# Fitting an antibody to a streptococcal regulator domain

The target, a Streptococcus sobrinus response regulator protein with a propionate catabolism activator N-terminal domain, has this sequence: MMPTVKVLGIAPYRELQQSMSEVSKQFPDIEIDTCLANLDSAKEIVKSVSPHQYDAILSRGGTADLIKDMINIPVIDVSISL

The starting antibody Fv pairs a heavy chain (HC) with a light chain (LC): VH: EVQLVESGGGLVQPGGSLRLSCAASGFTLSYYLMHWVRQAPGKGLEWVGWIFAFFGSTDYADSVKGRFTISADTSKNTAYLQMNSLRAEDTAVYYCARSRHTLDYWGQGTLVTVSS VL: DIQMTQSPSSLSASVGDRVTITCRASQDIDSELAWYQQKPGKAPKLLIYSADNLESGVPSRFSGSGSGTDFTLTISSLQPEDFATYYCQQDFKLLYTFGQGTKVEIK

The two are predicted to dock like this:
Amino acid sequence: MMPTVKVLGIAPYRELQQSMSEVSKQFPDIEIDTCLANLDSAKEIVKSVSPHQYDAILSRGGTADLIKDMINIPVIDVSISL
Amino acid sequence: EVQLVESGGGLVQPGGSLRLSCAASGFTLSYYLMHWVRQAPGKGLEWVGWIFAFFGSTDYADSVKGRFTISADTSKNTAYLQMNSLRAEDTAVYYCARSRHTLDYWGQGTLVTVSS
Amino acid sequence: DIQMTQSPSSLSASVGDRVTITCRASQDIDSELAWYQQKPGKAPKLLIYSADNLESGVPSRFSGSGSGTDFTLTISSLQPEDFATYYCQQDFKLLYTFGQGTKVEIK
């Protein structure tokens, strides 16, 4: 029995957001909460995340680089990992 | 019951290579950060690096970047530390540990001695 | 990178004493600090996570406090089995930095 891996998906556009949601459906041990956000709005979202609410963040490119110094969990750059 | 068991330590000459294994049981390794932490004889703890196998993500301490590689075989529920270009200062007991947020379970450690 | 500095480097105390170990971070790490106990020849054992949360199975004589840059581990009544080295560790950044350790010796 494994606890669910909780993931925040920060997508700059809807097609990526939808892709993250489809990945979540394929892996029942992974739960991905998605949002549409760009650089500045992504920072605001990360600031509002409760401590230890998530085990990882999926993000893209420059947004991933920007937020990885703001939070204490892995920030995964999906432009490399997709 | 969560358990981590390191193996593969031994004596190696400077410039040599060695691969350590960390066999995990009682949990699925790929859903955790798996860490290597080392301790030189009589010294403190030094973080080496981690792998998050589900996402294929790694990171390393500056002291080992370019020489050490962390990998995992999810079918064997095992993480690995490949150590190349070994130096005397790499002599240590090497522990593996898991985390989601803190290092809550540790292995017993395996000794690596780098000496002529 | 975040540097973690422990004080003292070592101390001697008697059974029953209250022991206090401090840890200072080079920058604000909120409450993202853990404390570990290591006995000779053994792996470290997690005592405290998130600055003040006691890990399951750890005796209640251990407690942690602090936030920001200054943190404290307290043993309210030192027992013979508490002879060990104690490490703080930041998990604010995933590069995981340990303090240099504090050796507690029983008189």

The site combines hydrophobic strand residues, including the target's Val5, Ile30, Leu58 and Ile76, with loops bearing Asp29, His52, Asp55, Asn72 and Pro74. Numbering is sequential along each chain, and antibody residues are marked HC or LC. All structures and binding effects here are computed, not measured. Each round makes substitutions in the parent, the best design so far.

## The loops around the target's Asp55 and Asn72

Round 1 tries HC F27Y + HC R100Y + LC E32L, and the modelled interface deteriorates. In the parent, HC Arg100 forms a salt bridge with the target's Asp55 and hydrogen bonds to its backbone at Pro3 and Thr4. LC Glu32 hydrogen bonds to the target's His52 and Asn72, while HC Phe27 makes no consistent contact. The variant cannot be placed reliably, but removing those charged side chains is a plausible cause.

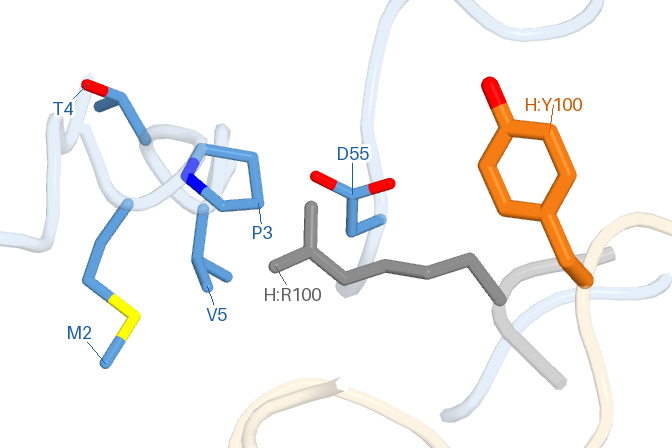
HC R100Y near the target's Pro3, Thr4 and Asp55, with the old side chain gray, the new one orange and target residues blue. Throughout, dashed lines are the polar contacts of just the one model drawn; only those that persist from model to model count as bonds in the text.

With HC R100Y + LC E32V, round 2 gives a far poorer predicted binder, again without a dependable pose. Tyrosine cannot form arginine's salt bridge, and valine has no side-chain group for hydrogen bonding. Either loss could be responsible.

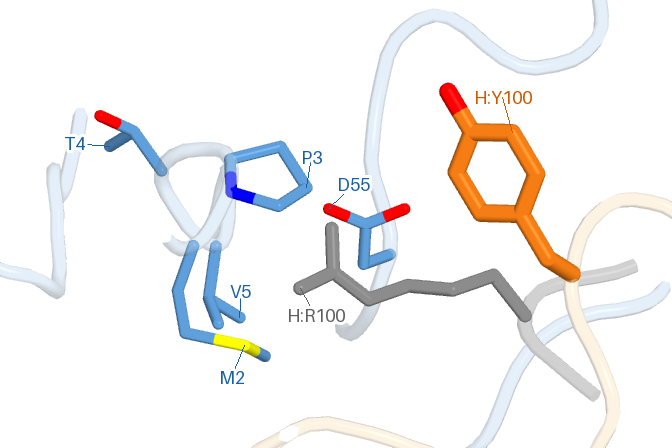
HC R100Y laid onto the parent's pose, near the target's Thr4, Val5 and Asp55.

Round 3 brings LC D91H + LC L94W, a poorer predicted binder. LC Asp91 only grazes the target's Asn72, whereas LC Leu94 rests against Asn72, Ile73 and Pro74. Larger rings may crowd this loop, though the variant's position is too uncertain to tell.

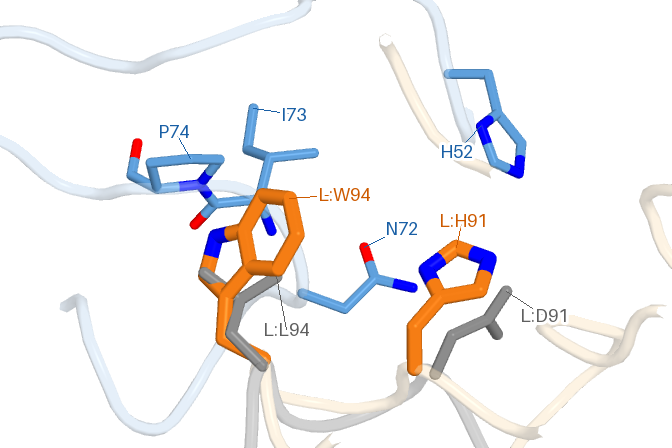
LC L94W + LC D91H beside the target's His52, Asn72, Ile73 and Pro74.

## Heavy-chain rings and their neighbours

The modelled interface deteriorates with HC Y31A in round 4. The tyrosine lies across the target's Met2, Val5, Asp29 and Ile30, a surface that alanine's methyl group is too small to cover. No reliable pose emerges, and this lone substitution suggests that the ring is an anchor.

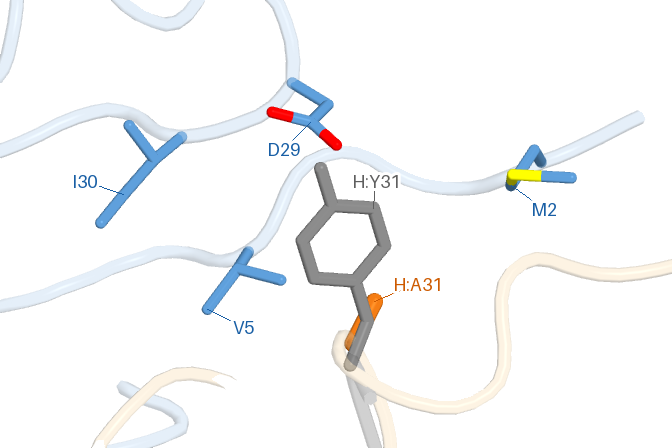
HC Y31A with the target's Met2, Val5, Asp29 and Ile30.

HC H101Y, in round 5, makes a poorer predicted binder. The histidine both touches and hydrogen bonds to the target's His52. Tyrosine is longer and puts its polar group elsewhere, which may spoil the fit, although the new contacts remain unresolved.

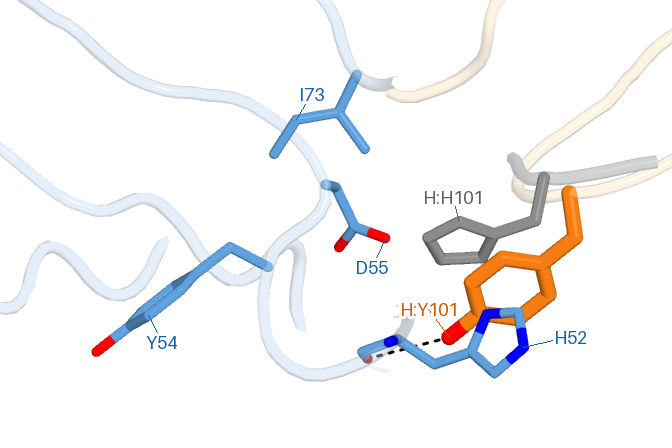
HC H101Y near the target's His52, Tyr54, Asp55 and Ile73.

In round 6, HC T102I improves the modelled interface and becomes the parent. Neither side chain holds a steady contact with the target, and HC His101 and LC Ser50 actually lose their hydrogen bonds to the target's His52. The contacts do not explain the gain, though isoleucine might help support the loop.

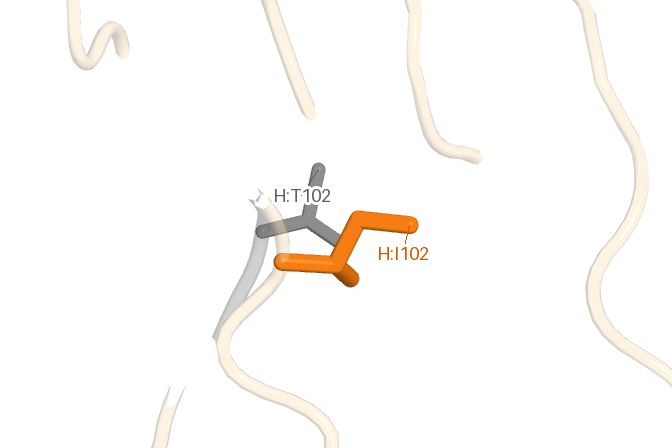
HC T102I, with no target residue close enough to draw.

## The rim, from the target's Asp69 to Asp29

Round 7 tests LC F92Y + LC K93L, leaving the modelled interface essentially unchanged and the parent in place. LC Lys93 sits against the target's Asp69, and leucine extends that contact to Met70 and Ile71 while keeping a backbone hydrogen bond to Asn72. The extra hydrophobic contact brings no evident net benefit.

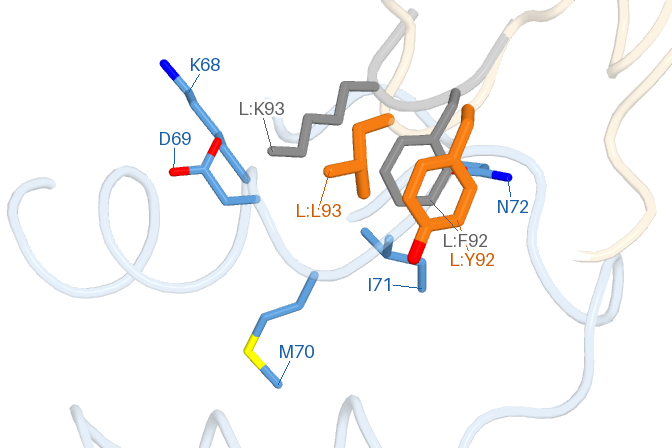
LC K93L + LC F92Y along the target's Lys68 to Asn72.

On its own in round 8, LC F92Y is about as good a predicted binder as the parent, which stays. Either ring merely brushes the target's Asn72, so the added hydroxyl seems to have little to do.

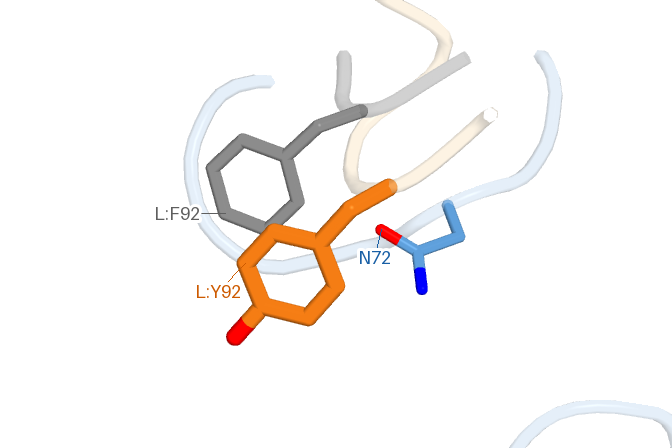
LC F92Y beside the target's Asn72.

Round 9 pairs HC G56D + LC K93R for a better predicted binder, and both carry forward. HC position 56 has no stable target contact before or after. LC Arg93 keeps lysine's contacts, reaches the target's Met70, and adds hydrogen bonds to Asn72 and the Asp69 backbone. Arginine's broad, donor-rich tip suits such a polar edge, but its contribution is not isolated.

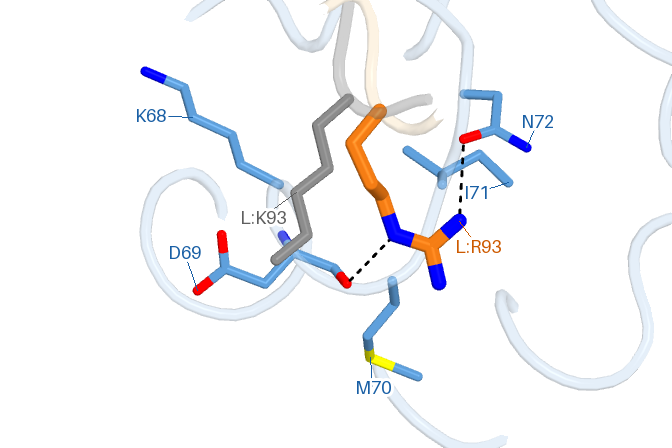
LC K93R along the target's Lys68 to Asn72.

After HC G26R + HC Y32R + LC F92M in round 10, the modelled interface deteriorates. Both arginines give up light contacts near the target's Met2 without finding partners. LC Met92 gains a backbone hydrogen bond to the target's Asn72, and HC Tyr31 gains one to Asp29. Meanwhile, HC Tyr31 leaves the target's Ile30, HC Phe54 leaves its Phe27, and HC Arg100 loses the bond to its Pro3.

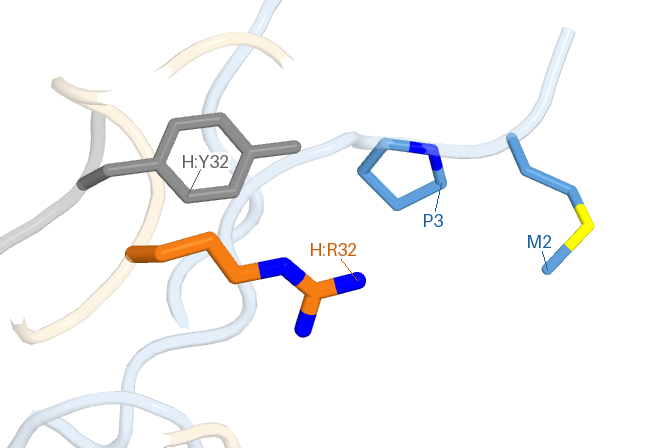
HC Y32R near the target's Met2 and Pro3.

Round 11 combines HC S30R + LC F92Y + LC L95P; the modelled interface improves, and all three enter the parent. HC Arg30 forms a salt bridge with the target's Asp29, where serine had no steady contact. LC Tyr92 skims the target's Ile71 and Asn72, and LC position 95 stays out of contact. HC Tyr31 again gains its bond to Asp29, and the losses at HC Tyr31, Phe54 and Arg100 recur, so those alone probably do not explain round 10. The salt bridge is an appealing reason for the gain, but proline could also help by stiffening its loop.

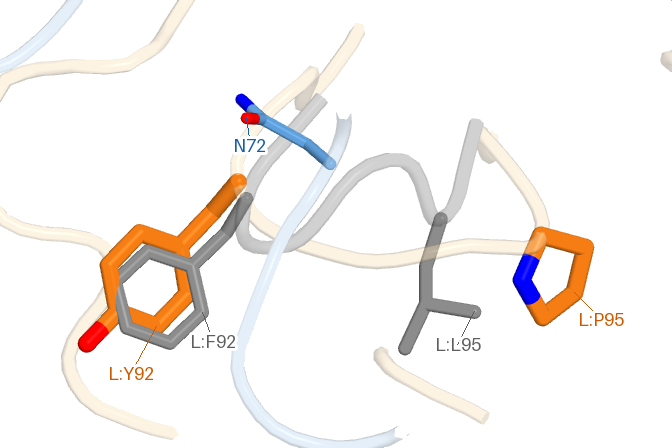
LC F92Y + LC L95P near the target's Asn72, with the old binder laid onto the new pose.

## The strand face and the surrounding loops

HC F52R + HC F55K + LC D91V yields a far poorer predicted binder in round 12, with no trustworthy pose. HC Phe52 covers the target's Val5, Ala56 and Pro74, and HC Phe55 covers Val7, Ile30, Ala56, Leu58 and Ile76. Burying charges against this greasy surface is likely costly. The parent's backbone hydrogen bond from LC Asp91 to the target's Asn72 may also be disturbed.

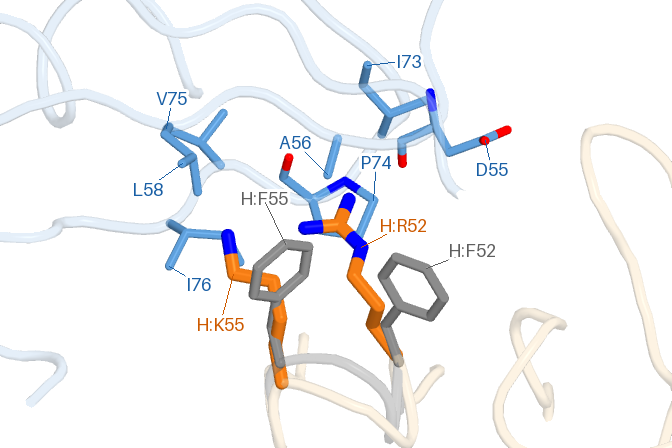
HC F52R + HC F55K laid onto the parent's pose, near the target's Ala56, Leu58, Pro74 and Ile76.

The modelled interface holds steady with HC M34I + LC D52S in round 13, and neither is kept. Both positions lack lasting target contacts before and after.

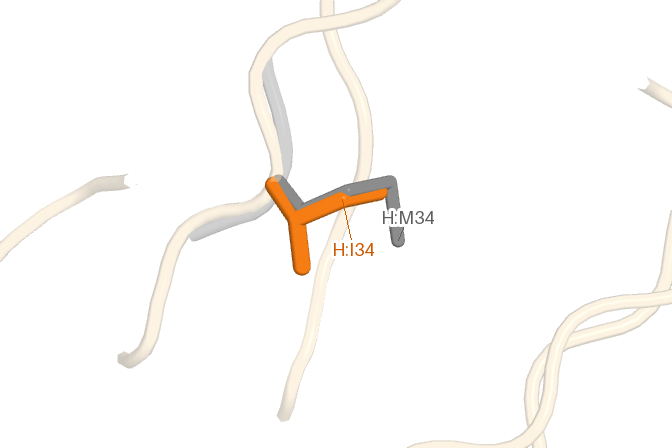
HC M34I, with no target residue within drawing range.

Round 14 introduces HC F54Y + HC R100M + LC Y92F, and the result is a poorer predicted binder. HC Tyr54 retains contact with the target's Val5, Asp29 and Ile30 and adds a hydrogen bond to Asp29, while LC position 92 keeps its glancing contacts. HC Met100 still touches the target's Asp55 but loses the salt bridge and the bond to the Thr4 backbone. As in rounds 1 and 2, losing this arginine is a likely culprit, though it is never changed alone.

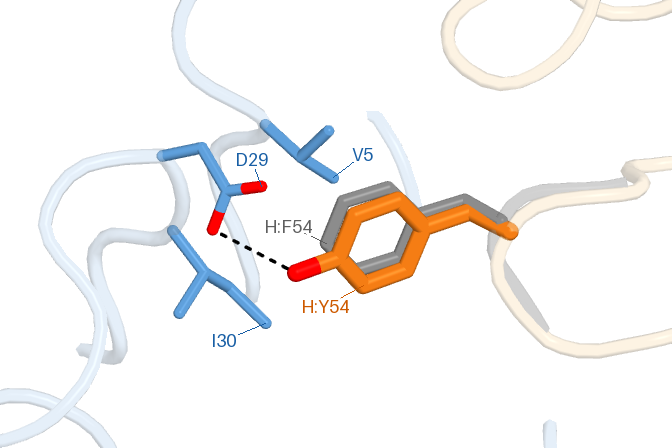
HC F54Y with the target's Val5, Asp29 and Ile30.

LC N53S, in round 15, leaves the modelled interface much the same and is set aside. Neither small polar residue engages the target consistently.

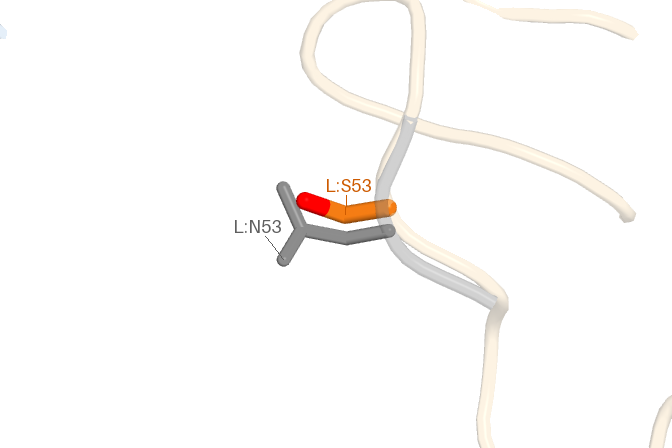
LC N53S, with no target residue near enough to show.

In round 16, LC E55Q + LC D91N + LC Y92A gives a comparable predicted binder, so the parent stands. LC position 55 remains out of contact, and LC Asn91 preserves the backbone hydrogen bond to the target's Asn72. LC Ala92 lightly touches the target's Met70 to Asn72, and LC Glu32 now leans on its His52. Neither the charge at LC position 91 nor the ring at 92 appears essential.

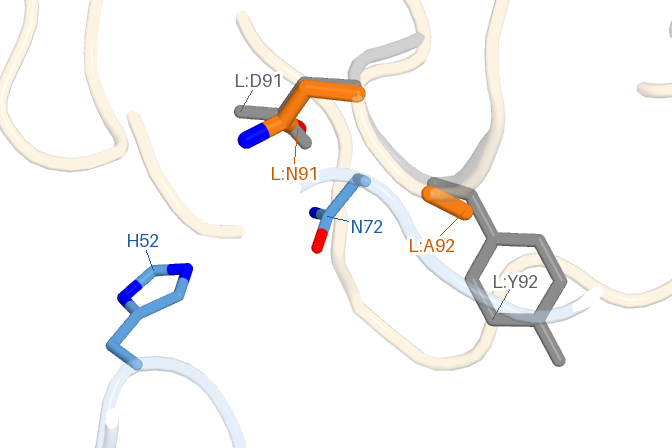
LC D91N + LC Y92A near the target's His52 and Asn72.

## What this target wants

The best design comes from round 11, carrying HC S30R + HC G56D + HC T102I + LC F92Y + LC K93R + LC L95P: VH: EVQLVESGGGLVQPGGSLRLSCAASGFTLRYYLMHWVRQAPGKGLEWVGWIFAFFDSTDYADSVKGRFTISADTSKNTAYLQMNSLRAEDTAVYYCARSRHILDYWGQGTLVTVSS VL: DIQMTQSPSSLSASVGDRVTITCRASQDIDSELAWYQQKPGKAPKLLIYSADNLESGVPSRFSGSGSGTDFTLTISSLQPEDFATYYCQQDYRLPYTFGQGTKVEIK

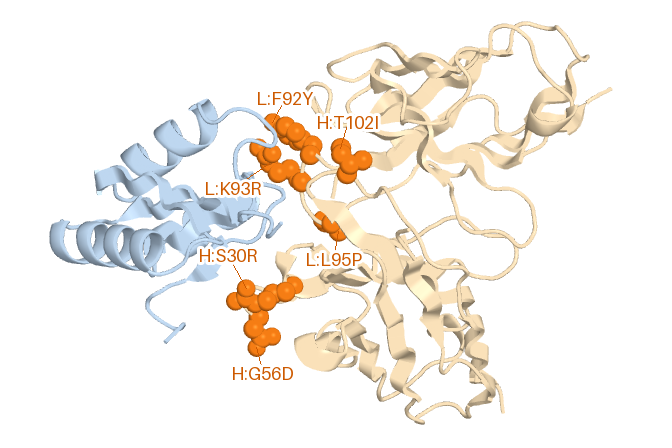
The final complex, with the target pale blue, the antibody pale orange and side chains that differ from the start as orange spheres.

This is a far better predicted binder than the starting antibody, although confidence in its modelled interface is only moderate.

The predictions favor an aromatic core: HC Tyr31, Phe52, Phe54 and Phe55 over the target's hydrophobic strands, with HC Trp50 at its Pro74. Around that core, they favor matched polar partners. HC Arg100 and His101 meet the target's Asp55 and His52, LC Glu32 also bonds to His52, HC Arg30 pairs with Asp29, and LC Arg93 reaches the backbone of Asp69 and Met70. HC Ile102 helps without steady target contact, while LC position 92 appears tolerant.

They disfavor shrinking HC Tyr31 or swapping HC His101 for tyrosine. On evidence from combined substitutions, they also argue against charges on the strand face, arginines without partners, bulky rings at LC positions 91 and 94, and uncharged replacements for HC Arg100 and LC Glu32.